# Mutating a minibinder against an Imm26 family immunity protein

The target, an Imm26 family immunity protein from Flavobacteriaceae: MKSENHYGRHIKLKYHQHNSTMSKIKKGDVFEVKLGEEEVGFFQYLLLDPAQLNSEVIRIFSYRSKERDNYDLNQIVNSEIDFFAHVVIPFGFTTKLWKKIGNVDLESDLERPLFRAVFGEKREFKGNRIIYKKTDQWQVWRAGDSFDSRRPLGWITEGNKDIDLGMVKAPNEIVHRMKTGEYSYSYYT

The starting design, an 86-residue helical minibinder: MNIKIVNGIVDLLNYIQDNPELFKSREDQQKVVDLLKKIMMGLGEGYEYEEVIYSDDSDENTEIMLEAFGFKSKEELIEFLKEVLQ

This is the structural model for those sequences.
């Protein structure tokens, strides 16, 4: 019988009990993302995606600001969308890369983003990067639809290459793309 | 929290997505994913942060994460999580 202490042994010695309830994350929550010494960006939580482990789907805005105590949240959420992604939002708290700054109700008619991925094929690593082989096995789905809603996309073309990659991203990967315009991992062939 | 450990956990989540045959159903897969997320949230609340060393080496991040949790492999950790859920 395995001990319950295996999964947390290293870290639990620093843990202590708090009498507080953790803040819940809800649709429309807006987050400030640390990009540099004085630079921040922003994203908003949209929905959970059952096709991708019920991870949080976020929209990342192109708007940038100096760090401050207060923001015009409506200005932020009405700014240009840079990209969409899957994340586990609480992991940004544990790495101190982002924090909640408020909530703006989502539009009732908000179009959910599309995502693409290759399922069931082995990923190929090259150094510190993931490289998919060229393939026509890409699938596409609309965030929030069931896992079974995925449809064949075929080859990546100029017409579909801008559909965001459906893979859970670590907080630093989001920060990296916000700063550089691309992920540090390559998924294109 | 060490960013390598967090990146290792994210790599493990994607490994779980890519390897559904490790689970009897998608429901069981999701229970393991949810447990792993909860564990990471709890550790972050109580953990004193160490200096963060950025790395995008997936193999290194996985090894550091597994050592931090006391497991030899992703499969050993996944089986442990299944046992906790029983």
């Amino acid at each position: 019988m395995k001990s319950e202490n295996h999964y947390g042994r290293h870290i639990k010695l620093k843990y202590h009990q708090h009498n507080s309830t953790m803040s819940k994350i809800k649709k429309g929550d807006v987050f400030e993302v640390k990009l540099g010494e004085e630079e921040v960006g922003f994203f908003q939580y949209l929905l959970l995606d059952p096709a991708q482990l019920n991870s949080e789907v976020i929209r990342i805005f192109s708007y940038r600001s100096k760090e401050r105590d207060n923001y015009d949240l409506n200005q932020i959420v009405n700014s240009e969308i840079d990209f969409f992604a899957h994340v586990v939002i609480p992991f940004g708290f544990t790495t101190k890369l982002w924090k909640k700054i408020g909530n703006v109700d989502l539009e009732s008619d908000l179009e959910r983003p599309l995502f693409r991925a290759v399922f069931g094929e082995k990923r190929e690593f090259k150094g510190n990067r993931i490289i998919y082989k060229k393939t026509d096995q890409w699938q596409v789905w609309r965030a929030g639809d069931s896992f079974d809603s995925r449809r064949p996309l075929g080859w990546i073309t100029e017409g579909n290459k801008d559909i965001d990659l459906g893979m859970v991203k670590a907080p630093n990967e989001i920060v990296h793309r916000m700063k550089t315009g691309e992920y540090s991992y390559s998924y294109y062939t | 929290m060490n960013i390598k450990i967090v990146n290792g956990i994210v790599d493990l989540l994607n490994y779980i997505q890519d390897n559904p045959e490790l689970f009897k159903s998608r429901e069981d897969q999701q229970k393991v994913v949810d447990l792993l997320k909860k564990i990471m949230m709890g550790l972050g609340e109580g953990y004193e942060y160490e200096e963060v060393i950025y790395s995008d080496d997936s193999d290194e991040n996985t090894e550091i994460m597994l050592e931090a949790f006391g497991f030899k492999s992703k499969e050993e950790l996944i089986e442990f999580l299944k046992e906790v859920l029983q």

The site combined hydrophobic target residues, including L53, V88, F91 and V168, with polar backbone groups and charged side chains such as R123. The binder's first helix ran past target F91 and the loop bearing M167 to A170, while its second reached from L53 to M22. All structures and outcomes described here are computed predictions, unverified by experiment.

Each trial was compared with the parent sequence, meaning the best design up to that point.

## Trial 1: D56W

D56W was predicted to be favorable for binding, and the variant became the parent sequence. In a binder loop, D56 had rested against target N128 and Y185, with a backbone hydrogen bond to the latter. The tryptophan only grazed target K12 and H16, and the binder settled into a different position. Binder L12 and Y15 now met target F125, and binder M1 met T95, while several contacts were lost, including the hydrogen bond from binder N7 to target N172. The benefit probably arose from this repositioning more than from the indole's own contacts.

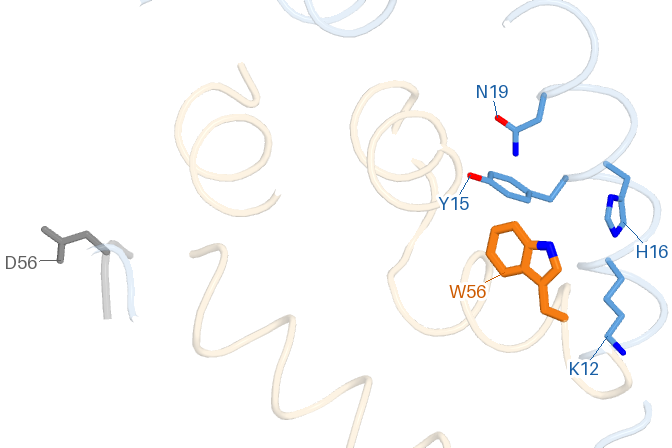
D56W near target K12, Y15, H16 and N19, with the old binder overlaid on the new pose, the old side chain gray, the new one orange and target residues blue. In every panel, a dashed line is a polar contact in that particular model; only those that persist from model to model count as bonds in the text.

## Trial 2: R26E, E51D and E63D

In predicted binding, the R26E, E51D and E63D variant tied with the parent sequence, which was retained. Binder R26 had hydrogen-bonded to the backbone of target P50 and lain against F147, whereas glutamate found no lasting partner. The shorter D51 still reached target I11, and binder position 63 stayed clear of the target. The arginine's contacts appeared dispensable in this combination.

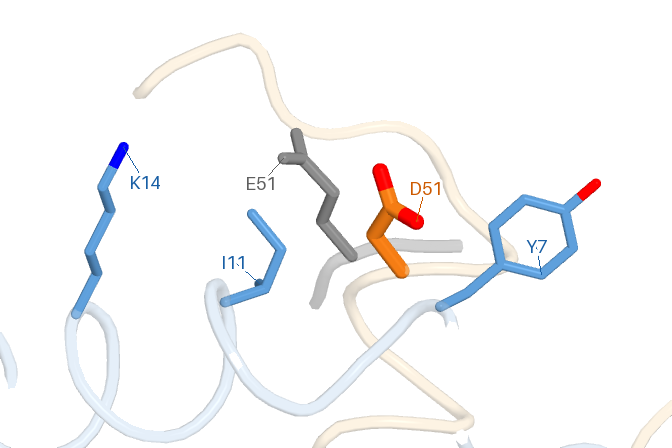
E51D beside target Y7, I11 and K14.

## Trial 3: D11N

The computed binding of the D11N variant was on par with that of the parent sequence, and it was set aside. Binder D11, in the first helix, had only brushed target F125 and G127, and asparagine made no persistent contact. Charge seemed to matter little at this peripheral position.

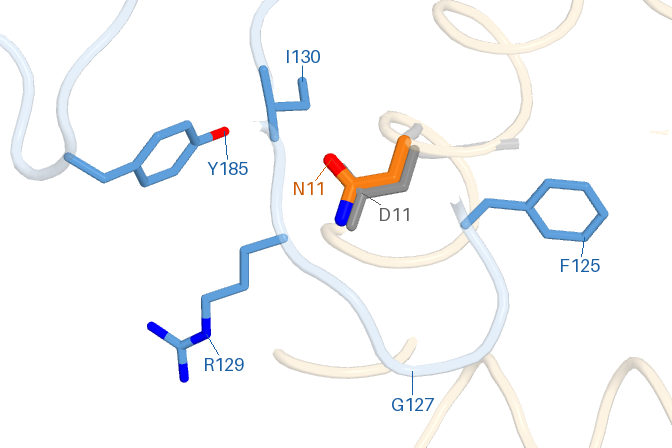
D11N near target F125, G127, R129, I130 and Y185.

## Trial 4: E45D

Taken alone, E45D was expected to leave the binder holding the target about as tightly as before, and it was not adopted. Both acids, in the binder's second helix, lay against target H18 and hydrogen-bonded to it. The histidine apparently remained within reach of a side chain one methylene shorter.

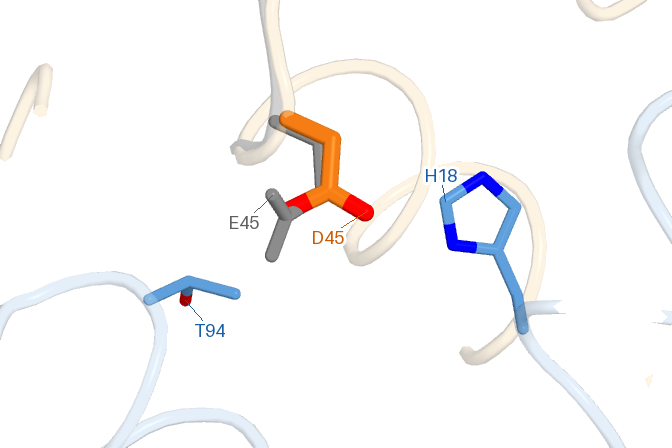
E45D with target H18 and T94.

## Trial 5: N14F

Our calculations indicated that N14F strongly disfavored complex formation, so the parent sequence stood. Binder N14, in the first helix, had touched target M167 and hydrogen-bonded to the backbone of V168. Phenylalanine contacted both residues but could not supply that bond. Binder V10 also lost V168, and binder Q17 traded its bond to the target A51 backbone for one to Q52. The ring probably left a backbone polar group unsatisfied and crowded its neighbors.

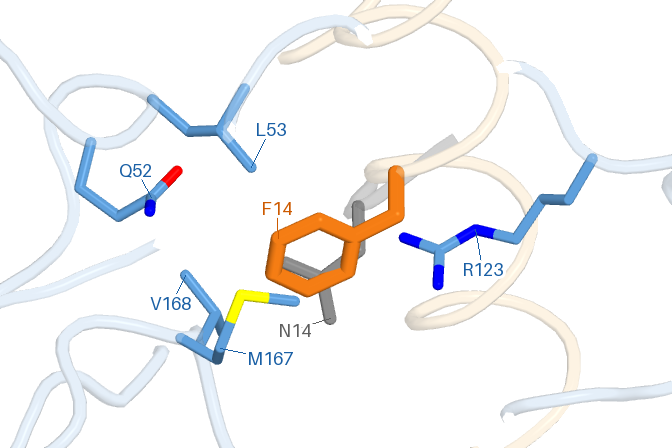
N14F among target Q52, L53, R123, M167 and V168.

## Trial 6: V33I

The V33I mutation severely compromised predicted affinity and was discarded. Valine and isoleucine, in the binder's second helix, both sat against target L53. With isoleucine, however, binder R26 and Q30 lost their hydrogen bonds to the backbones of target P50 and L53. The extra carbon may have wedged the helix away from this loop, although those same bonds had disappeared at little cost in trial 2, so their loss was not a full explanation.

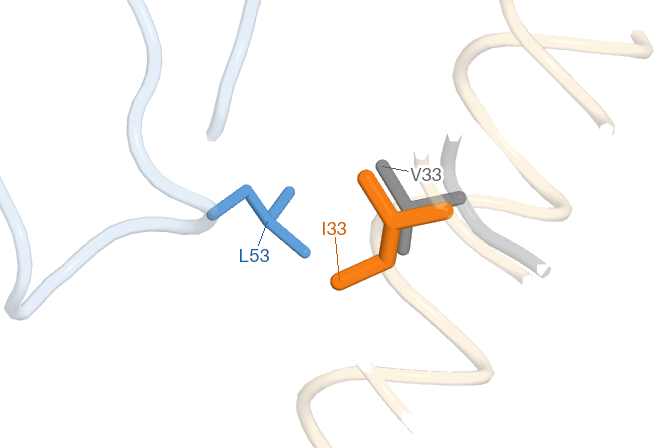
V33I beside target L53.

## Trial 7: D11S, K37G and V52A

Together, D11S, K37G and V52A were predicted to be highly unfavorable for binding, and none was kept. Binder S11 engaged target F125, which aspartate had only skimmed, but G37 gave up the lysine's contact with target V88, and A52 gave up the valine's with target Y15. Both truncations removed nonpolar surface, and glycine may also have loosened the second helix. The penalty could not be assigned to any one mutation.

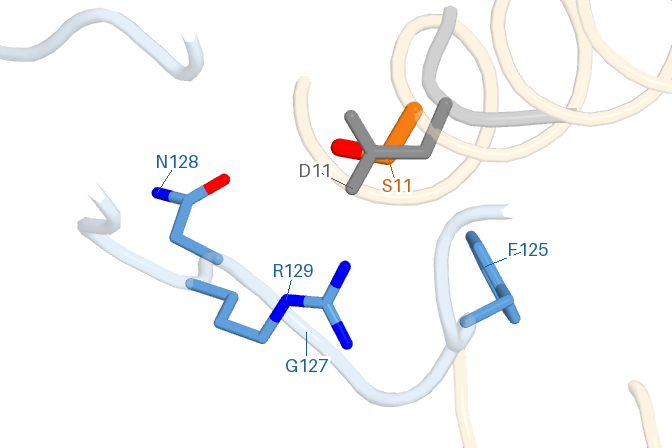
D11S near target F125, G127, N128 and R129.

## Trial 8: Y54L

Between Y54L and the parent sequence, computed binding was a tie, and tyrosine stayed. Binder Y54, in the third helix, had made only glancing contact with target N5, I11 and K12, and leucine made none that lasted. Binder E45 also let go of target H18, suggesting that neither of these interactions carried much weight.

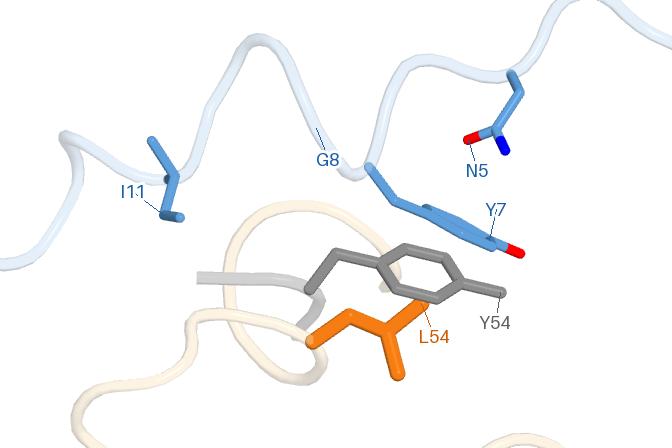
Y54L near target N5, Y7, G8 and I11.

## Trial 9: L12F, K38R and E51R

The variant carrying L12F, K38R and E51R was modelled to bind far more weakly than the parent sequence and was dropped. Binder F12 preserved the leucine's contact with target F125. R38 lacked the backbone hydrogen bond that K38 had made to target Y15, and R51 no longer met target I11. Reversing a charge near a lysine-rich target helix was a plausible cause, though it was not tested separately.

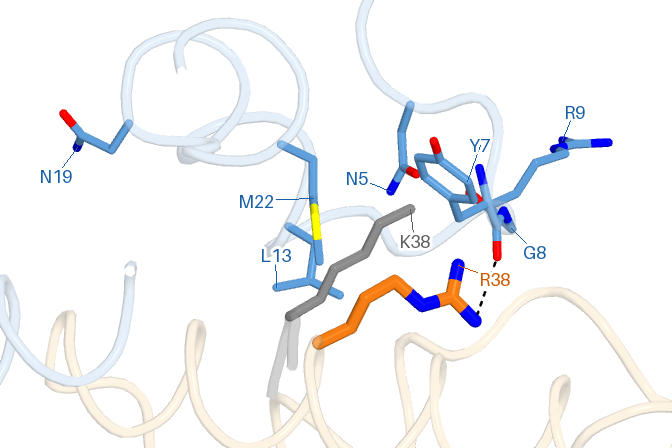
K38R with target N5, Y7, G8, R9, L13, N19 and M22.

## Trial 10: N19S

On its own, N19S gave a variant expected to bind about as tightly as the parent sequence, which remained in place. Binder N19, in the loop after the first helix, had hydrogen-bonded to target K122, which the shorter serine scarcely reached. Such a bond probably competed with water and contributed little.

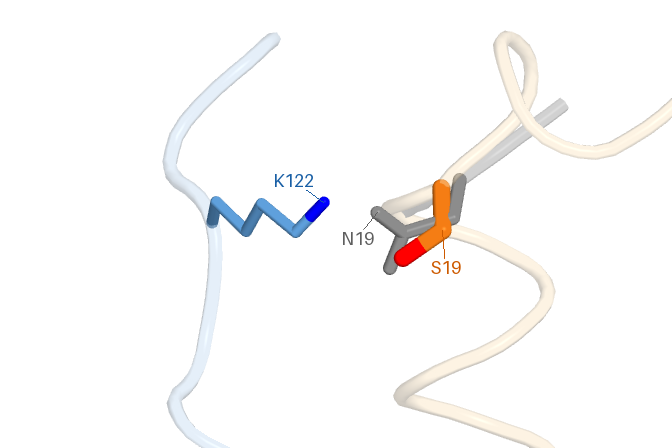
N19S beside target K122.

## Trial 11: N19P

Our calculations indicated that N19P was neutral toward complex formation, and it was not carried forward. Proline exchanged the bond to target K122 for contact with target F147. The salt bridges from binder D18 and E21 to target R123 and K122 disappeared, while binder N7 gained hydrogen bonds to target R129 and N172. Gains and losses may have offset each other.

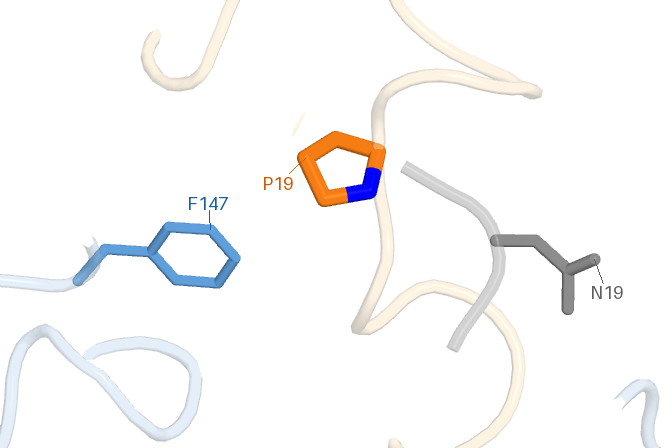
N19P near target F147, with the old binder overlaid on the new pose.

## Trial 12: E51G

The E51G mutation sharply reduced predicted affinity and was rejected. Glycine removed the third helix's contact from this position to target I11, and the binder moved. Binder L12 left target F125 and M1 left T95, undoing contacts gained with D56W. Since aspartate had been tolerated here, the position seemed to need a side chain to meet I11, to steady the helix, or both.

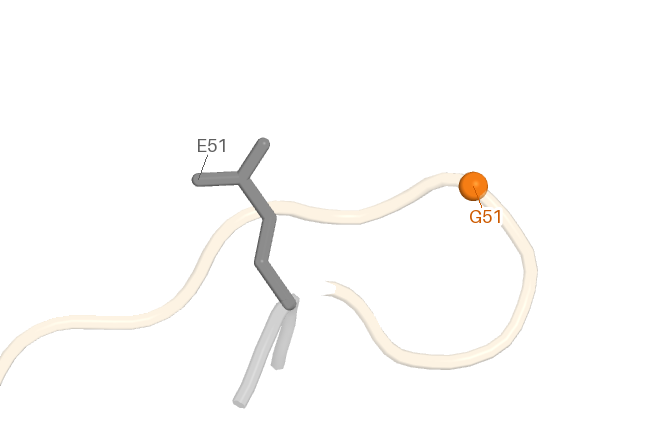
E51G, with the old binder overlaid on the new pose and no target residue near enough to draw.

## Trial 13: V6S, D11N and E51D

The combination of V6S, D11N and E51D was predicted to be favorable for binding and became the new parent sequence. Binder V6 had pressed against target F91 and T95, whereas serine only brushed these and A170 to N172. N11 lost the aspartate's faint contacts, and D51 kept target I11. Binder N2 replaced M1 against target T95 and gained a hydrogen bond to the T94 backbone. A smaller residue at position 6 may have let the helix's tip seat better. D11N and E51D had each appeared in neutral variants, but V6S was never tried alone, so the credit remained with the set.

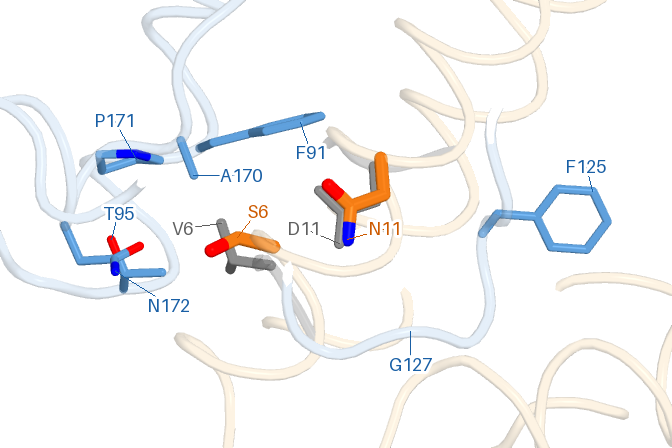
V6S and D11N with target F91, T95, F125, G127, A170, P171 and N172.

## Trial 14: Y15D, K37F and D57Y

In predicted binding, Y15D, K37F and D57Y together gave a large advantage to the parent sequence, which was kept. Binder D15 still touched target F125 and added a hydrogen bond to the G127 backbone, but binder L12 lost F125. F37 retained target V88 without the lysine's contact with F91, and Y57 lost the aspartate's light touch on target K12. Binder V52 and S55 also parted from target Y15. Poorer packing around these aromatic rings may have outweighed the new bond, with no single mutation identifiable as the cause.

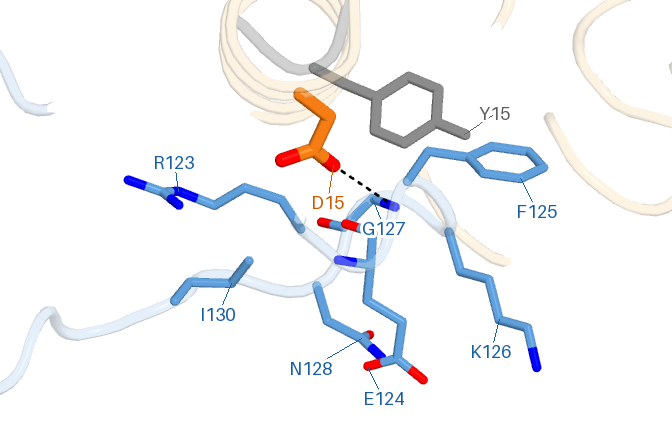
Y15D beside target R123 to N128 and I130.

## Trial 15: Y47K

The modelled binding of the Y47K variant matched that of the parent sequence, and it was not retained. Binder Y47, in a loop, had lain against target K14 and H18, while lysine had no stable partner. Contacts with target Y15 and M22 were also lost elsewhere. The contacts did not explain why this cost so little.

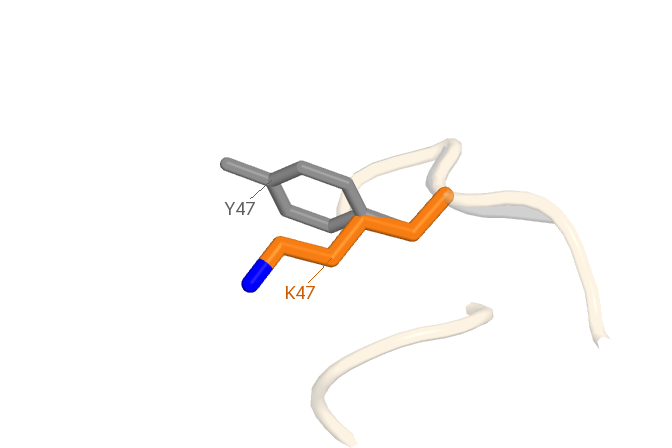
Y47K, with the old binder overlaid on the new pose and no target residue near enough to draw.

## Trial 16: V10A, L12S and D51G

The V10A, L12S and D51G variant was expected to bind much less tightly than the parent sequence and was abandoned. Binder V10 had nestled among target F91, V168, K169 and A170, L12 had met F125, and D51 had met I11. No reliable arrangement of the complex emerged, so the new contacts could not be described. Trimming all these side chains probably removed too much support, and glycine at position 51 had already been costly alone.

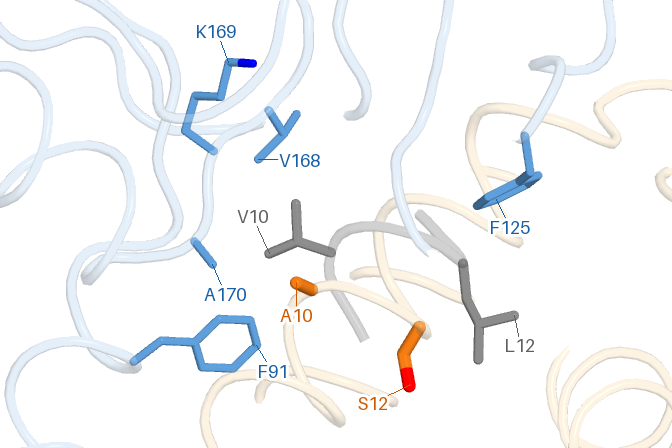
V10A and L12S with target F91, F125, V168, K169 and A170.

## Trial 17: R26Y

Our calculations indicated that R26Y neither favored nor disfavored complex formation, leaving the parent sequence unchanged. Binder R26 had rested on target F147, whereas tyrosine hydrogen-bonded to the P50 backbone. A salt bridge from binder E83 to target K126 also lapsed. As with glutamate earlier, position 26 seemed permissive.

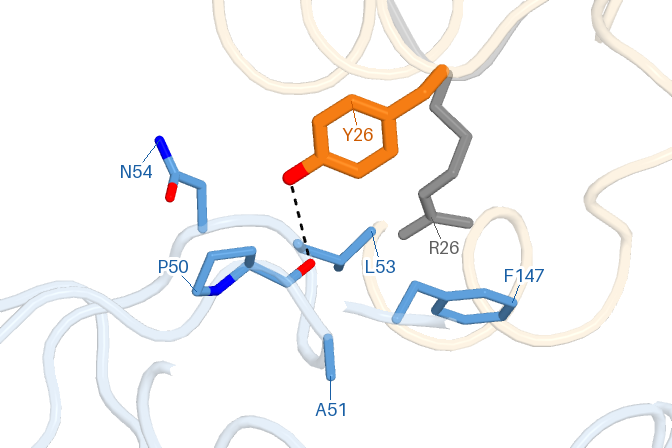
R26Y among target P50, A51, L53, N54 and F147.

## Trial 18: S55N

The S55N mutation spared predicted affinity without improving it, and serine was kept. Binder S55, in the third helix, had fitted against target I11, K12 and Y15. The larger asparagine reached only I11, and binder V52 lost target Y15. As with Y47K, contact with that tyrosine appeared expendable.

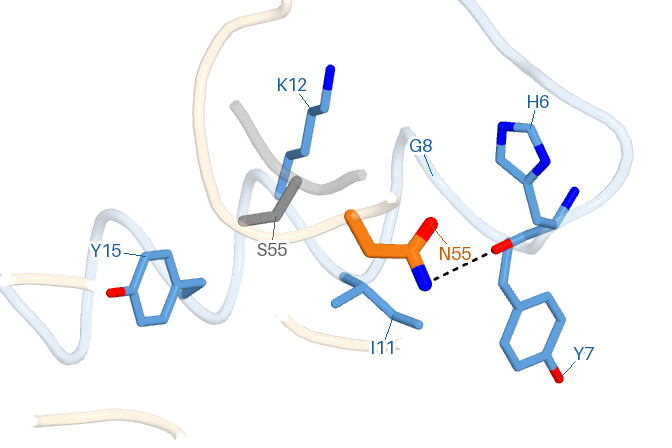
S55N near target H6, Y7, G8, I11, K12 and Y15.

## The final design

The best design overall carried D56W, V6S, D11N and E51D: MNIKISNGIVNLLNYIQDNPELFKSREDQQKVVDLLKKIMMGLGEGYEYEDVIYSWDSDENTEIMLEAFGFKSKEELIEFLKEVLQ

It was predicted to bind far better than the starting design, with a confidently modelled interface. Its first two helices made most of the contacts, while the third lay along target Y7, I11, K12 and Y15.

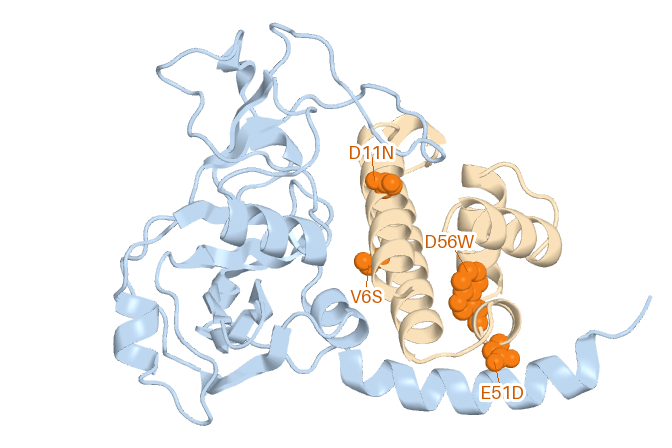
The final complex, with the target pale blue, the binder pale orange and side chains that differ from the start as orange spheres.

## What the target wants from a binder

The predictions favor a close fit over added bulk. The clearest preferences were for asparagine at binder position 14, bonding to the target V168 backbone, valine at 33 against target L53, and a short or medium acidic side chain at 51 against target I11. Tryptophan at 56 was favored with a shift in pose, and serine at 6 in company with N11 and D51.

The modelled interface also rested on nonpolar surface from binder I9, V10, K37, M40 and M41 around target F91, and from binder L12 and Y15 on target F125. None of these was varied alone, but every combination that altered V10, L12, Y15 or K37 fared much worse.

Binder positions 11, 19, 26, 45, 47, 54 and 55 tolerated the substitutions described as neutral, even when a hydrogen bond or salt bridge was lost. The predictions argue against an aromatic ring at 14, extra bulk at 33, glycine at 51, and trimming several packing side chains at once.